The target, an SCP domain-containing protein from Bacillota: MNRRKMAGLAAALMLMTFALIHTHAALRRVPEGMKTEQGEWTTKSKKDKEKDEESWQQEMLDSVNAARKKAGVAPLELDKKVGKAAQLRANECKQSYDHTRPNGKKSKTALDDAGVSYSWWGENINEKQKTVQSTMQSWMESKGHKANILNEKYTKVGFGRAKDESGSYYWVQMFAKTK

The starting binder, a 126-residue nanobody numbered sequentially along its chain: QVQLQESGGGLVQAGGSLRLSCAASERTDDIYAMGWFRQGPGKEREFAAAIILIGGITYYADSVKGRFTISRDNDKNTVYLQMNSLKPDDTAVYYCAADDGGFGDGEFRERLYDYWGQGTQVTVSS

Folding the sequences together gives this model.
Amino acid sequence: MNRRKMAGLAAALMLMTFALIHTHAALRRVPEGMKTEQGEWTTKSKKDKEKDEESWQQEMLDSVNAARKKAGVAPLELDKKVGKAAQLRANECKQSYDHTRPNGKKSKTALDDAGVSYSWWGENINEKQKTVQSTMQSWMESKGHKANILNEKYTKVGFGRAKDESGSYYWVQMFAKTK
Amino acid sequence: QVQLQESGGGLVQAGGSLRLSCAASERTDDIYAMGWFRQGPGKEREFAAAIILIGGITYYADSVKGRFTISRDNDKNTVYLQMNSLKPDDTAVYYCAADDGGFGDGEFRERLYDYWGQGTQVTVSS
């Protein structure tokens, strides 16, 4: 069971050896990070990070639109600028978890900063939840957050997620009726 | 800019009823929620009731739940607070407030409301 040469991957990560070796680290679900032949679990590539971002955002959109369909309201569309605003707000929530921004202005001004033209707006924020599913469940169990998700006036949505130094997540939905 | 005007305050005996009105200015098509806050003698201003205008979802402070009803009149851009079974502790200046965005869990937080009326006095005598 002395496995420094087989399992421990604290040193420079290596390309997978094809001749070898295998297994007990090989098949486990590893912590966050990426594998390559050398740095298999050191960092994710840009492509893999972009894919992960698209995946959770699509999962959240699907959950929002499933709830809206059950309520008989039209689906929302992801909007890149509303998404930029939501991501900015998620980053700000690491400093101050509040609908008032660190600069003292209301969260709607993040939509202004991202260049969104809108007539209706809303914001849902959440902290500490670890998955899209648990975050959506928490919002749908709250009368006010649910009211934002189901508001028929909105046409666009954007999502943000940030992780602080302690590993806690911050989640944002920004809603808008764009002009 | 939204301007709010309260009316309907006055003196009433304990156990009685009053109906407050809050009329919003003509520029209300971007108002998300309206609410009532109250400030009793020597007390901090506190939340009483709110309504999200789209869908009519209502919120009440525990101290007024079951006795107060908030409602709206779409034709007049007006919200109402029906106050029944009034107690001396309900004595306060009642303020109407309006909020232009959905916050999910902040509709009862006064600092998130941008627009405020001047207040109307309600006095409940024993």

The site combined a target strand (Trp120 to Glu123), a loop carrying Asp98, His99 and Lys106, and helical residues including Lys108 and Lys143 to Asn148. The binder's CDR3 ran along the strand and reached the loop, while CDR2 lay against Lys143. All structures and outcomes here were computed, and experiments might disagree.

## I54D and D100E

Introduced together, I54D and D100E compromised predicted affinity. In CDR2, Asp54 lost isoleucine's packing on the target's Trp120 and put a negative charge near its Glu152. In CDR3, Glu100 kept aspartate's salt bridge to target Lys108, but lost the bridge to Lys106 and a backbone hydrogen bond to Trp121.

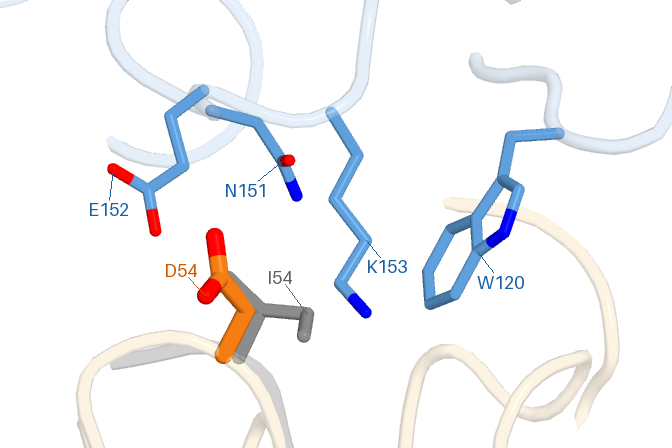
I54D near target Trp120, Glu152 and Lys153, with the old side chain gray, the new one orange and target residues blue. Only one of the repeated predictions is pictured each time, with dashes for its possible hydrogen bonds; the text counts only contacts that most of the models share.

## Y59Q and F103I

What Y59Q and F103I did to modelled binding was weaken it. The binder's Tyr59 had rested on target Lys143 and hydrogen-bonded to the Gly144 backbone, whereas glutamine only grazed Gly144. In CDR3, Ile103 still packed against target His99 and Trp121, but lost phenylalanine's Lys106 contact and backbone bond to His99.

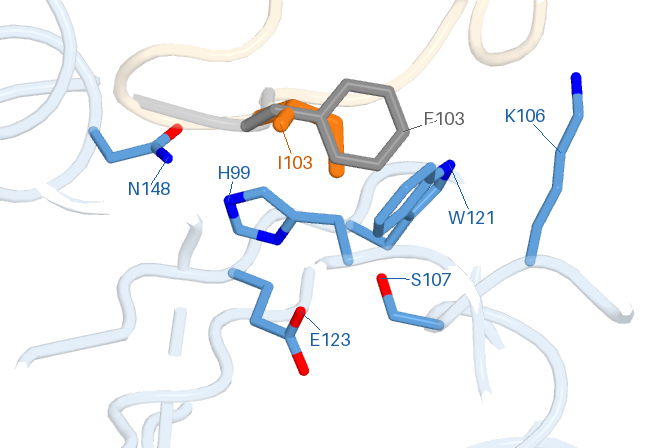
F103I among target His99, Lys106 and Trp121.

## D100E and L112S

Predicted affinity after D100E and L112S fell far below the incumbent's. Glu100 again held only the target's Lys108. Ser112 gained a backbone bond to target Lys106 but gave up leucine's packing on His99, plausibly because serine is too small to cover that ring.

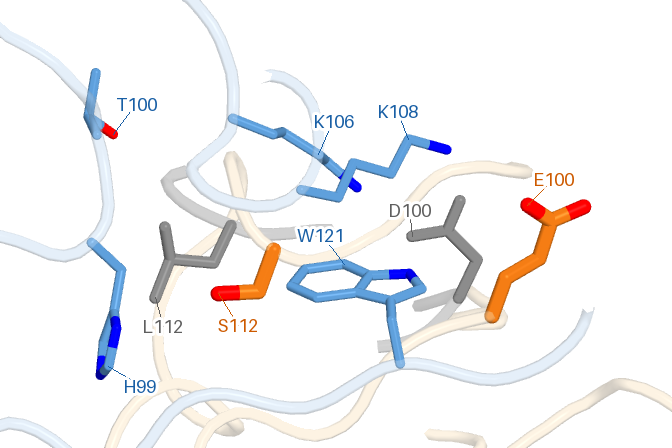
D100E and L112S with target His99, Lys106, Lys108 and Trp121.

## G101S and G102D

In computed binding, G101S with G102D was a large step backward. The binder's Gly101 had only brushed the target, but Gly102 had paired backbones with target Trp121 and Glu123 and bonded to Asn148. The mutant could not be placed reliably, so crowding there is only a guess.

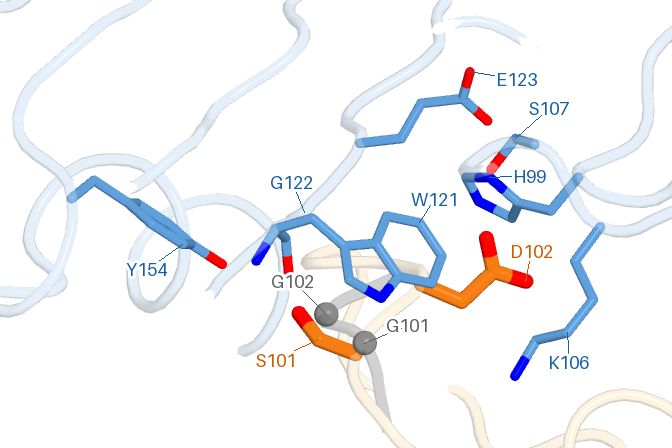
G101S and G102D, overlaid on the earlier design's pose, near target Trp121, Gly122 and Glu123.

## G102R and G104S

Against the incumbent, the G102R and G104S mutant lost heavily on predicted affinity. The binder's Gly104 had shared a backbone bond with target His145, and again no trustworthy pose emerged. Glycine permits close approaches and unusual backbone angles, which this stretch of CDR3 may need.

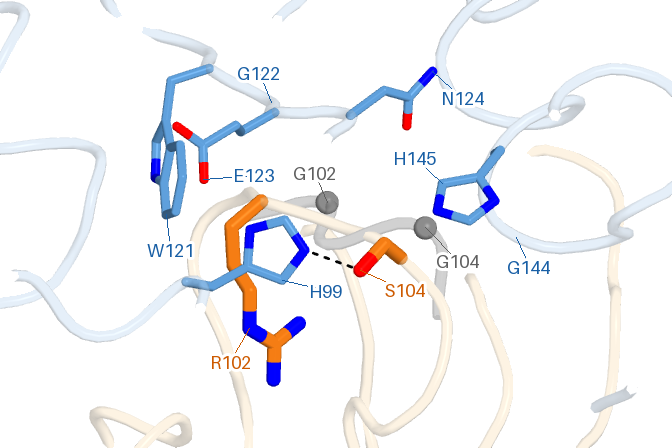
G102R and G104S near target Trp121, Glu123 and His145.

## D100E and R111E

Per the model, D100E with R111E probably lowered affinity. Besides the familiar losses at binder position 100, reversing the charge at 111 removed a salt bridge to the target's Asp98. The binder's Phe103 and Leu112 also lost contacts with His99.

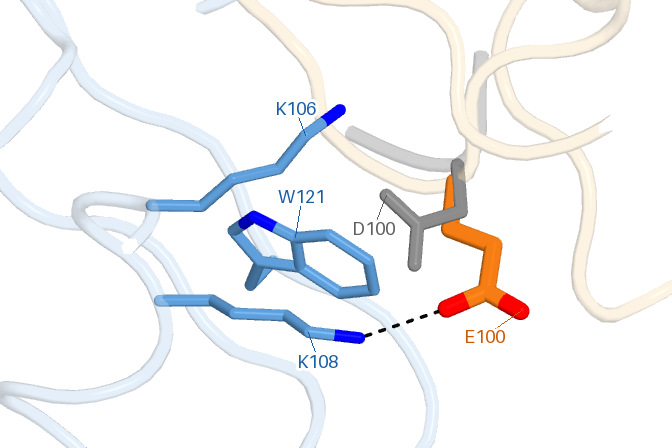
D100E beside target Lys106, Lys108 and Trp121.

## F103L and L112Y

Introduced together, F103L and L112Y improved predicted affinity, and this mutant became the incumbent. Leu103 kept the packing on target His99 and Trp121, though not the Lys106 contact or the backbone bond to His99. Tyr112 still covered His99 and added hydrogen bonds to its backbone and to Asp98. A ring with a polar tip seems suited to that loop, but neither replacement was tested alone.

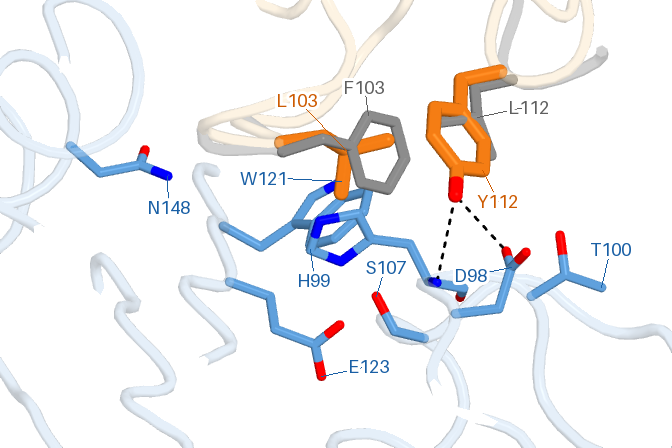
F103L and L112Y with target Asp98, His99 and Trp121.

## L103Y and R111H

What L103Y and R111H did to expected binding was weaken it. Tyr103 restored contact with target Lys106, but His111, shorter than arginine and mostly uncharged, lost the Asp98 salt bridge. Both hydrogen bonds from the binder's Tyr112 disappeared too.

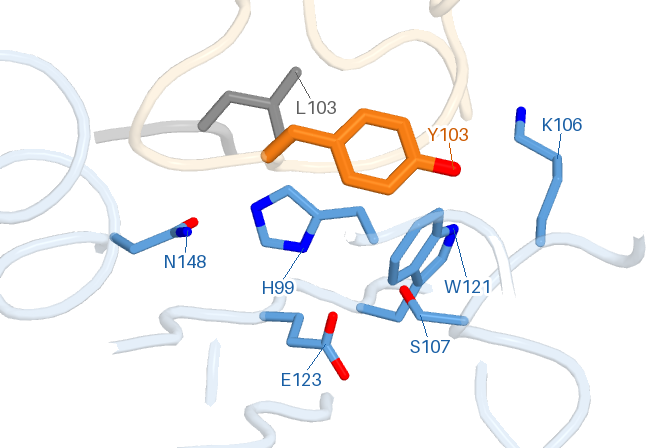
L103Y among target His99, Lys106 and Trp121.

## G102L and D114K

Modelled affinity following G102L and D114K decreased sharply. Leu102 packed on target Ala147 and Asn148 but lost the backbone pairing with Trp121. The binder's Asp114 had formed a salt bridge with target Lys106, whereas lysine sat near Lys108, where like charges presumably repelled.

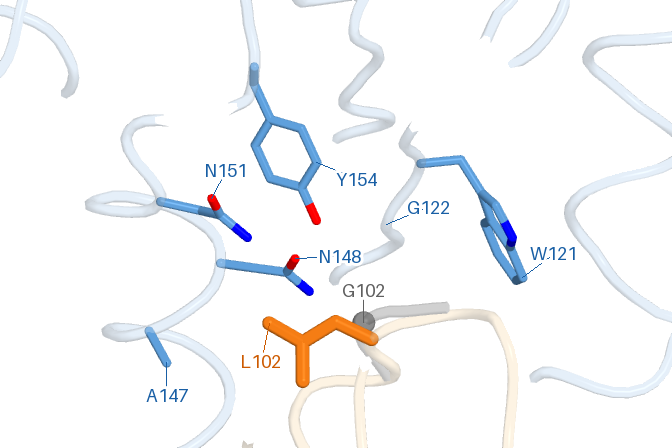
G102L near target Trp121, Ala147 and Asn148.

## I57V and G102K

In predicted binding, I57V with G102K fell far behind the incumbent. In CDR2, Val57 kept contact with target Lys143 but not Ala147. Lys102 retained glycine's backbone bonds and added packing on target Gly144 and Asn148, while binder Tyr112 lost its bond to His99. These small shifts do not explain so large a drop.

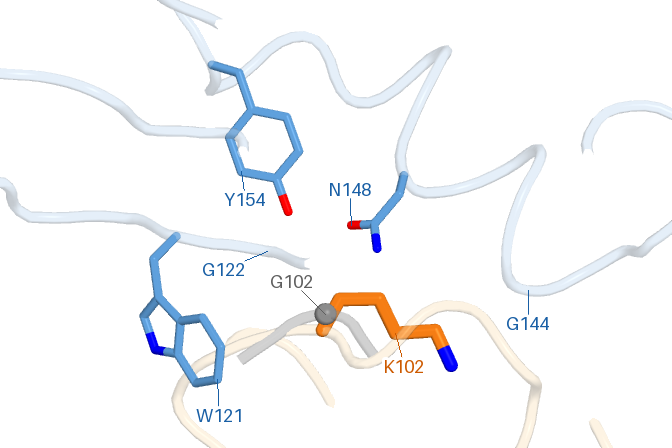
G102K near target Trp121, Gly144 and Asn148.

## I57P and L103F

The I57P and L103F mutant lost to the incumbent on computed affinity. Pro57 hardly reached target Lys143 and Ala147, where isoleucine had packed, and its rigid ring may have reshaped CDR2. Phe103 regained target Lys106, but binder Tyr112 again lost its bond to His99.

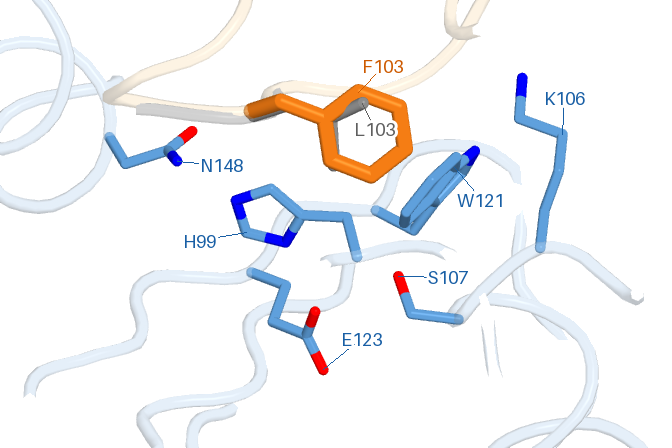
L103F among target His99, Lys106 and Trp121.

## D99L and G102P

Per the model, D99L with G102P probably lowered affinity a great deal. Uncharged Leu99 forfeited a salt bridge to target Lys106. Pro102 packed against the target strand, but proline has no amide hydrogen to donate, and the backbone pairing with Trp121 vanished.

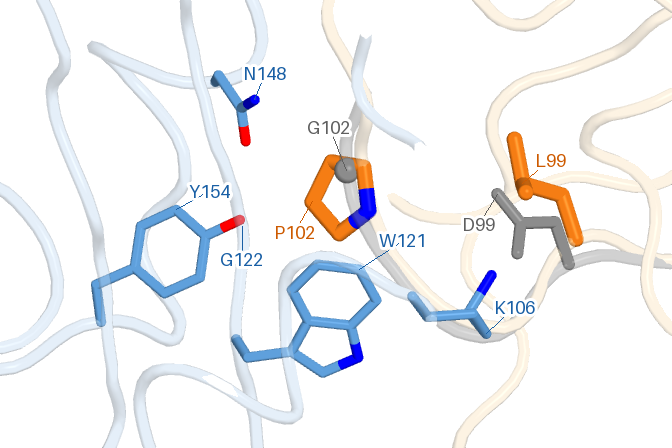
D99L and G102P with target Lys106, Trp121 and Asn148.

## I57V and E107A

Introduced into the incumbent, I57V and E107A improved predicted affinity, and both were carried forward. Val57 again touched only target Lys143, and CDR3 position 107 made no lasting contact before or after. Elsewhere, binder Ile54 picked up target Asn151, Asp100 packed on Trp121 and Gly104 paired with Glu123, while Asp105 lost a bond to His99. The benefit may therefore have been indirect. Valine's success here also pointed to Lys102 as the likelier liability in the I57V and G102K mutant.

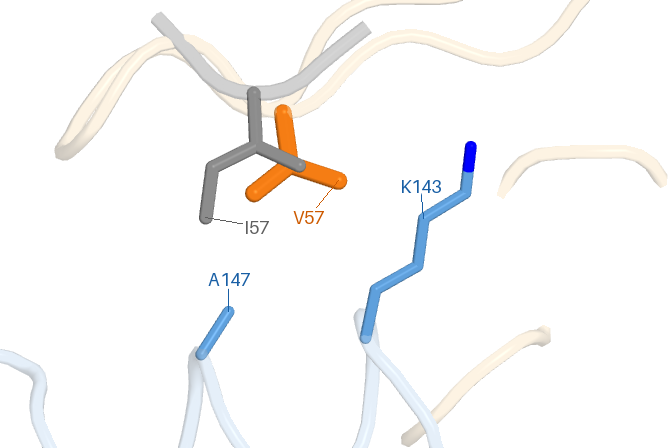
I57V beside target Lys143 and Ala147.

## D100E and R111E, on the updated binder

What D100E and R111E did to modelled binding was once more to weaken it. Glu100 let go of target Lys106 and Trp121, and Glu111 left Asp98. The binder's Arg109 took over that salt bridge, apparently without making up the deficit.

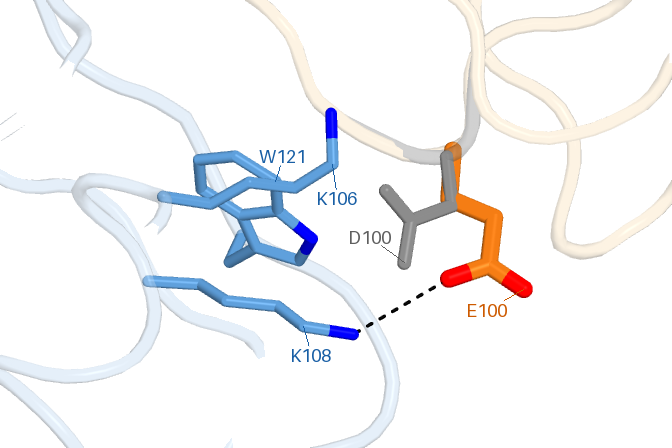
D100E with target Lys106, Lys108 and Trp121.

## D100E and G106S

Expected affinity following D100E and G106S decreased. Glu100 kept only target Lys108, and the binder's Ser106 merely skimmed His99, where glycine had made no stable contact. Binder Asp99 also lost its bridge to target Lys106, and Asp105 slipped from Ser142 and His145.

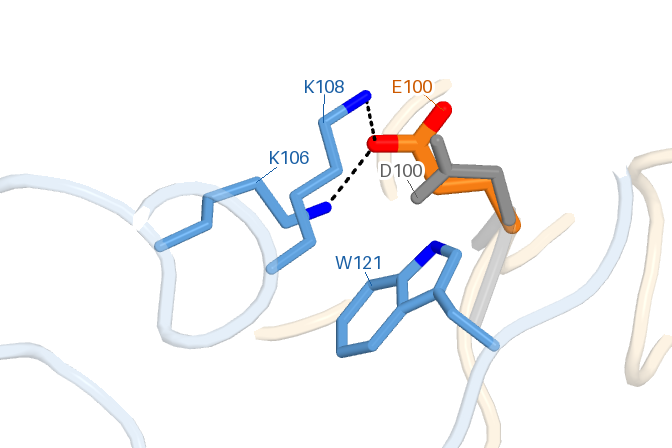
D100E near target Lys106, Lys108 and Trp121.

## Y59V and D114E

In predicted binding, Y59V with D114E was neither a gain nor a loss, so the incumbent stayed. Val59 packed on target Lys143 without tyrosine's hydrogen bond to Gly144, and Glu114 preserved the Lys106 salt bridge. Nonpolar contact and negative charge, respectively, may have been enough.

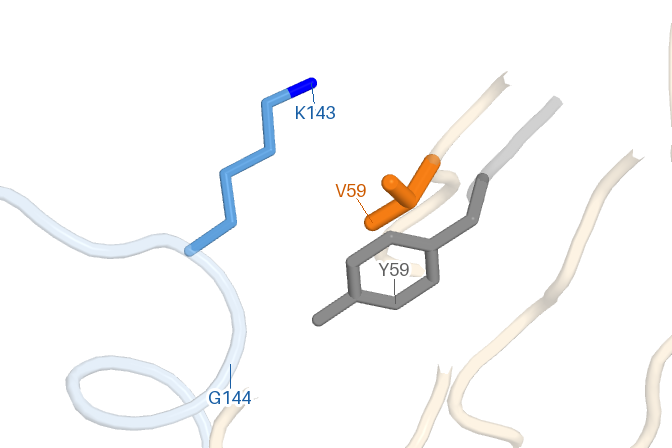
Y59V beside target Lys143 and Gly144.

## D100E and F108P

The D100E and F108P mutant tied with the incumbent on computed affinity and was not kept. Glu100 shed its usual contacts, and binder position 108 had no steady partner either way. Binder Gly104 and Asp105 regained bonds to target His145 and His99 while other bonds broke. Proline may have offset a cost by reshaping CDR3, but the contacts leave that open.

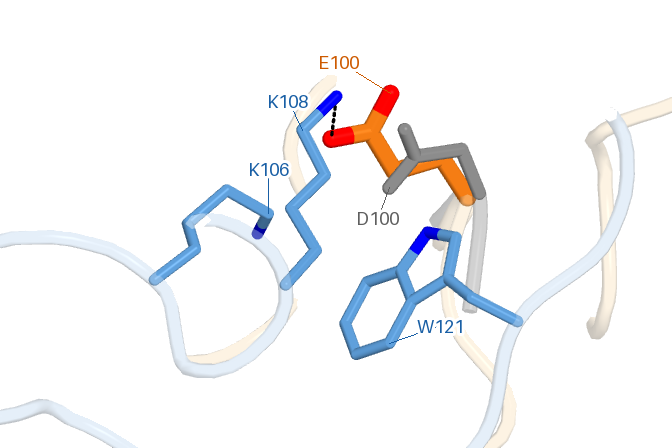
D100E alongside target Lys106, Lys108 and Trp121.

## D29S and Y59W

Per the model, D29S with Y59W probably left affinity unchanged, and the incumbent remained. In CDR1, Asp29 had only grazed target Trp120, so serine gave up little. Trp59 traded tyrosine's hydrogen bond for packing on target Gly144 and still covered Lys143.

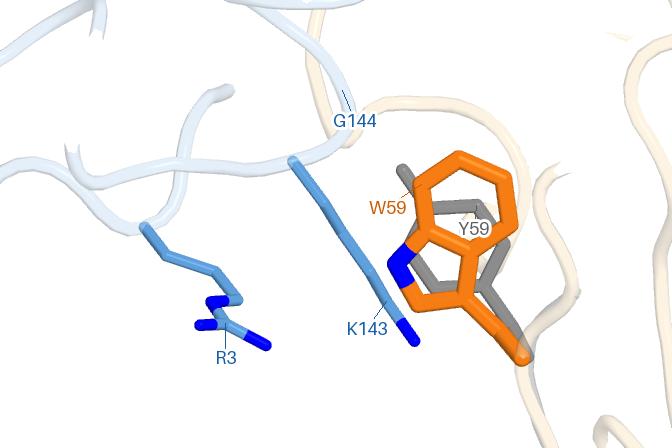
Y59W near target Arg3, Lys143 and Gly144.

## What the target wants

The best design carried I57V, F103L, E107A and L112Y. It was predicted to bind far better than the start, with a confidently modelled interface.

Its sequence: QVQLQESGGGLVQAGGSLRLSCAASERTDDIYAMGWFRQGPGKEREFAAAIILIGGVTYYADSVKGRFTISRDNDKNTVYLQMNSLKPDDTAVYYCAADDGGLGDGAFRERYYDYWGQGTQVTVSS

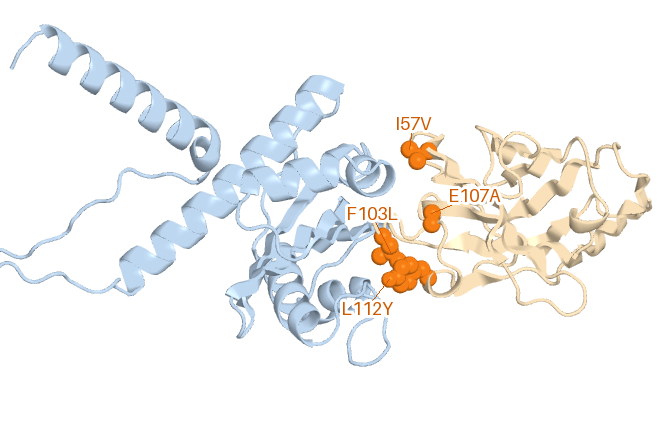
The final complex, with the target pale blue, the binder pale orange and side chains that differ from the start as orange spheres.

Replacements always came in pairs, so individual preferences are inferences. The predictions favored a CDR3 lying close along the target's Trp121 to Glu123 strand, with glycine at binder position 102 and probably at 104. Every mutant that replaced Gly102 fared far worse, even when it added contacts.

They also favored acidic residues at binder positions 99, 100 and 114, facing target Lys106 and Lys108. Aspartate was safer at 100, while glutamate seemed acceptable at 114. Around target His99 and Asp98, the preferred combination was Leu103 for packing, Arg111 for a salt bridge and Tyr112 for both packing and hydrogen bonds.

In CDR2, the predictions favored nonpolar contact: Ile54 on target Trp120, and Val57 with tyrosine, valine or tryptophan at 59 against Lys143. Beyond side chains at 102, the things to avoid appeared to be like charges near the target's Asp98, Lys108 and Glu152, and replacements that pull away from His99 or Lys143.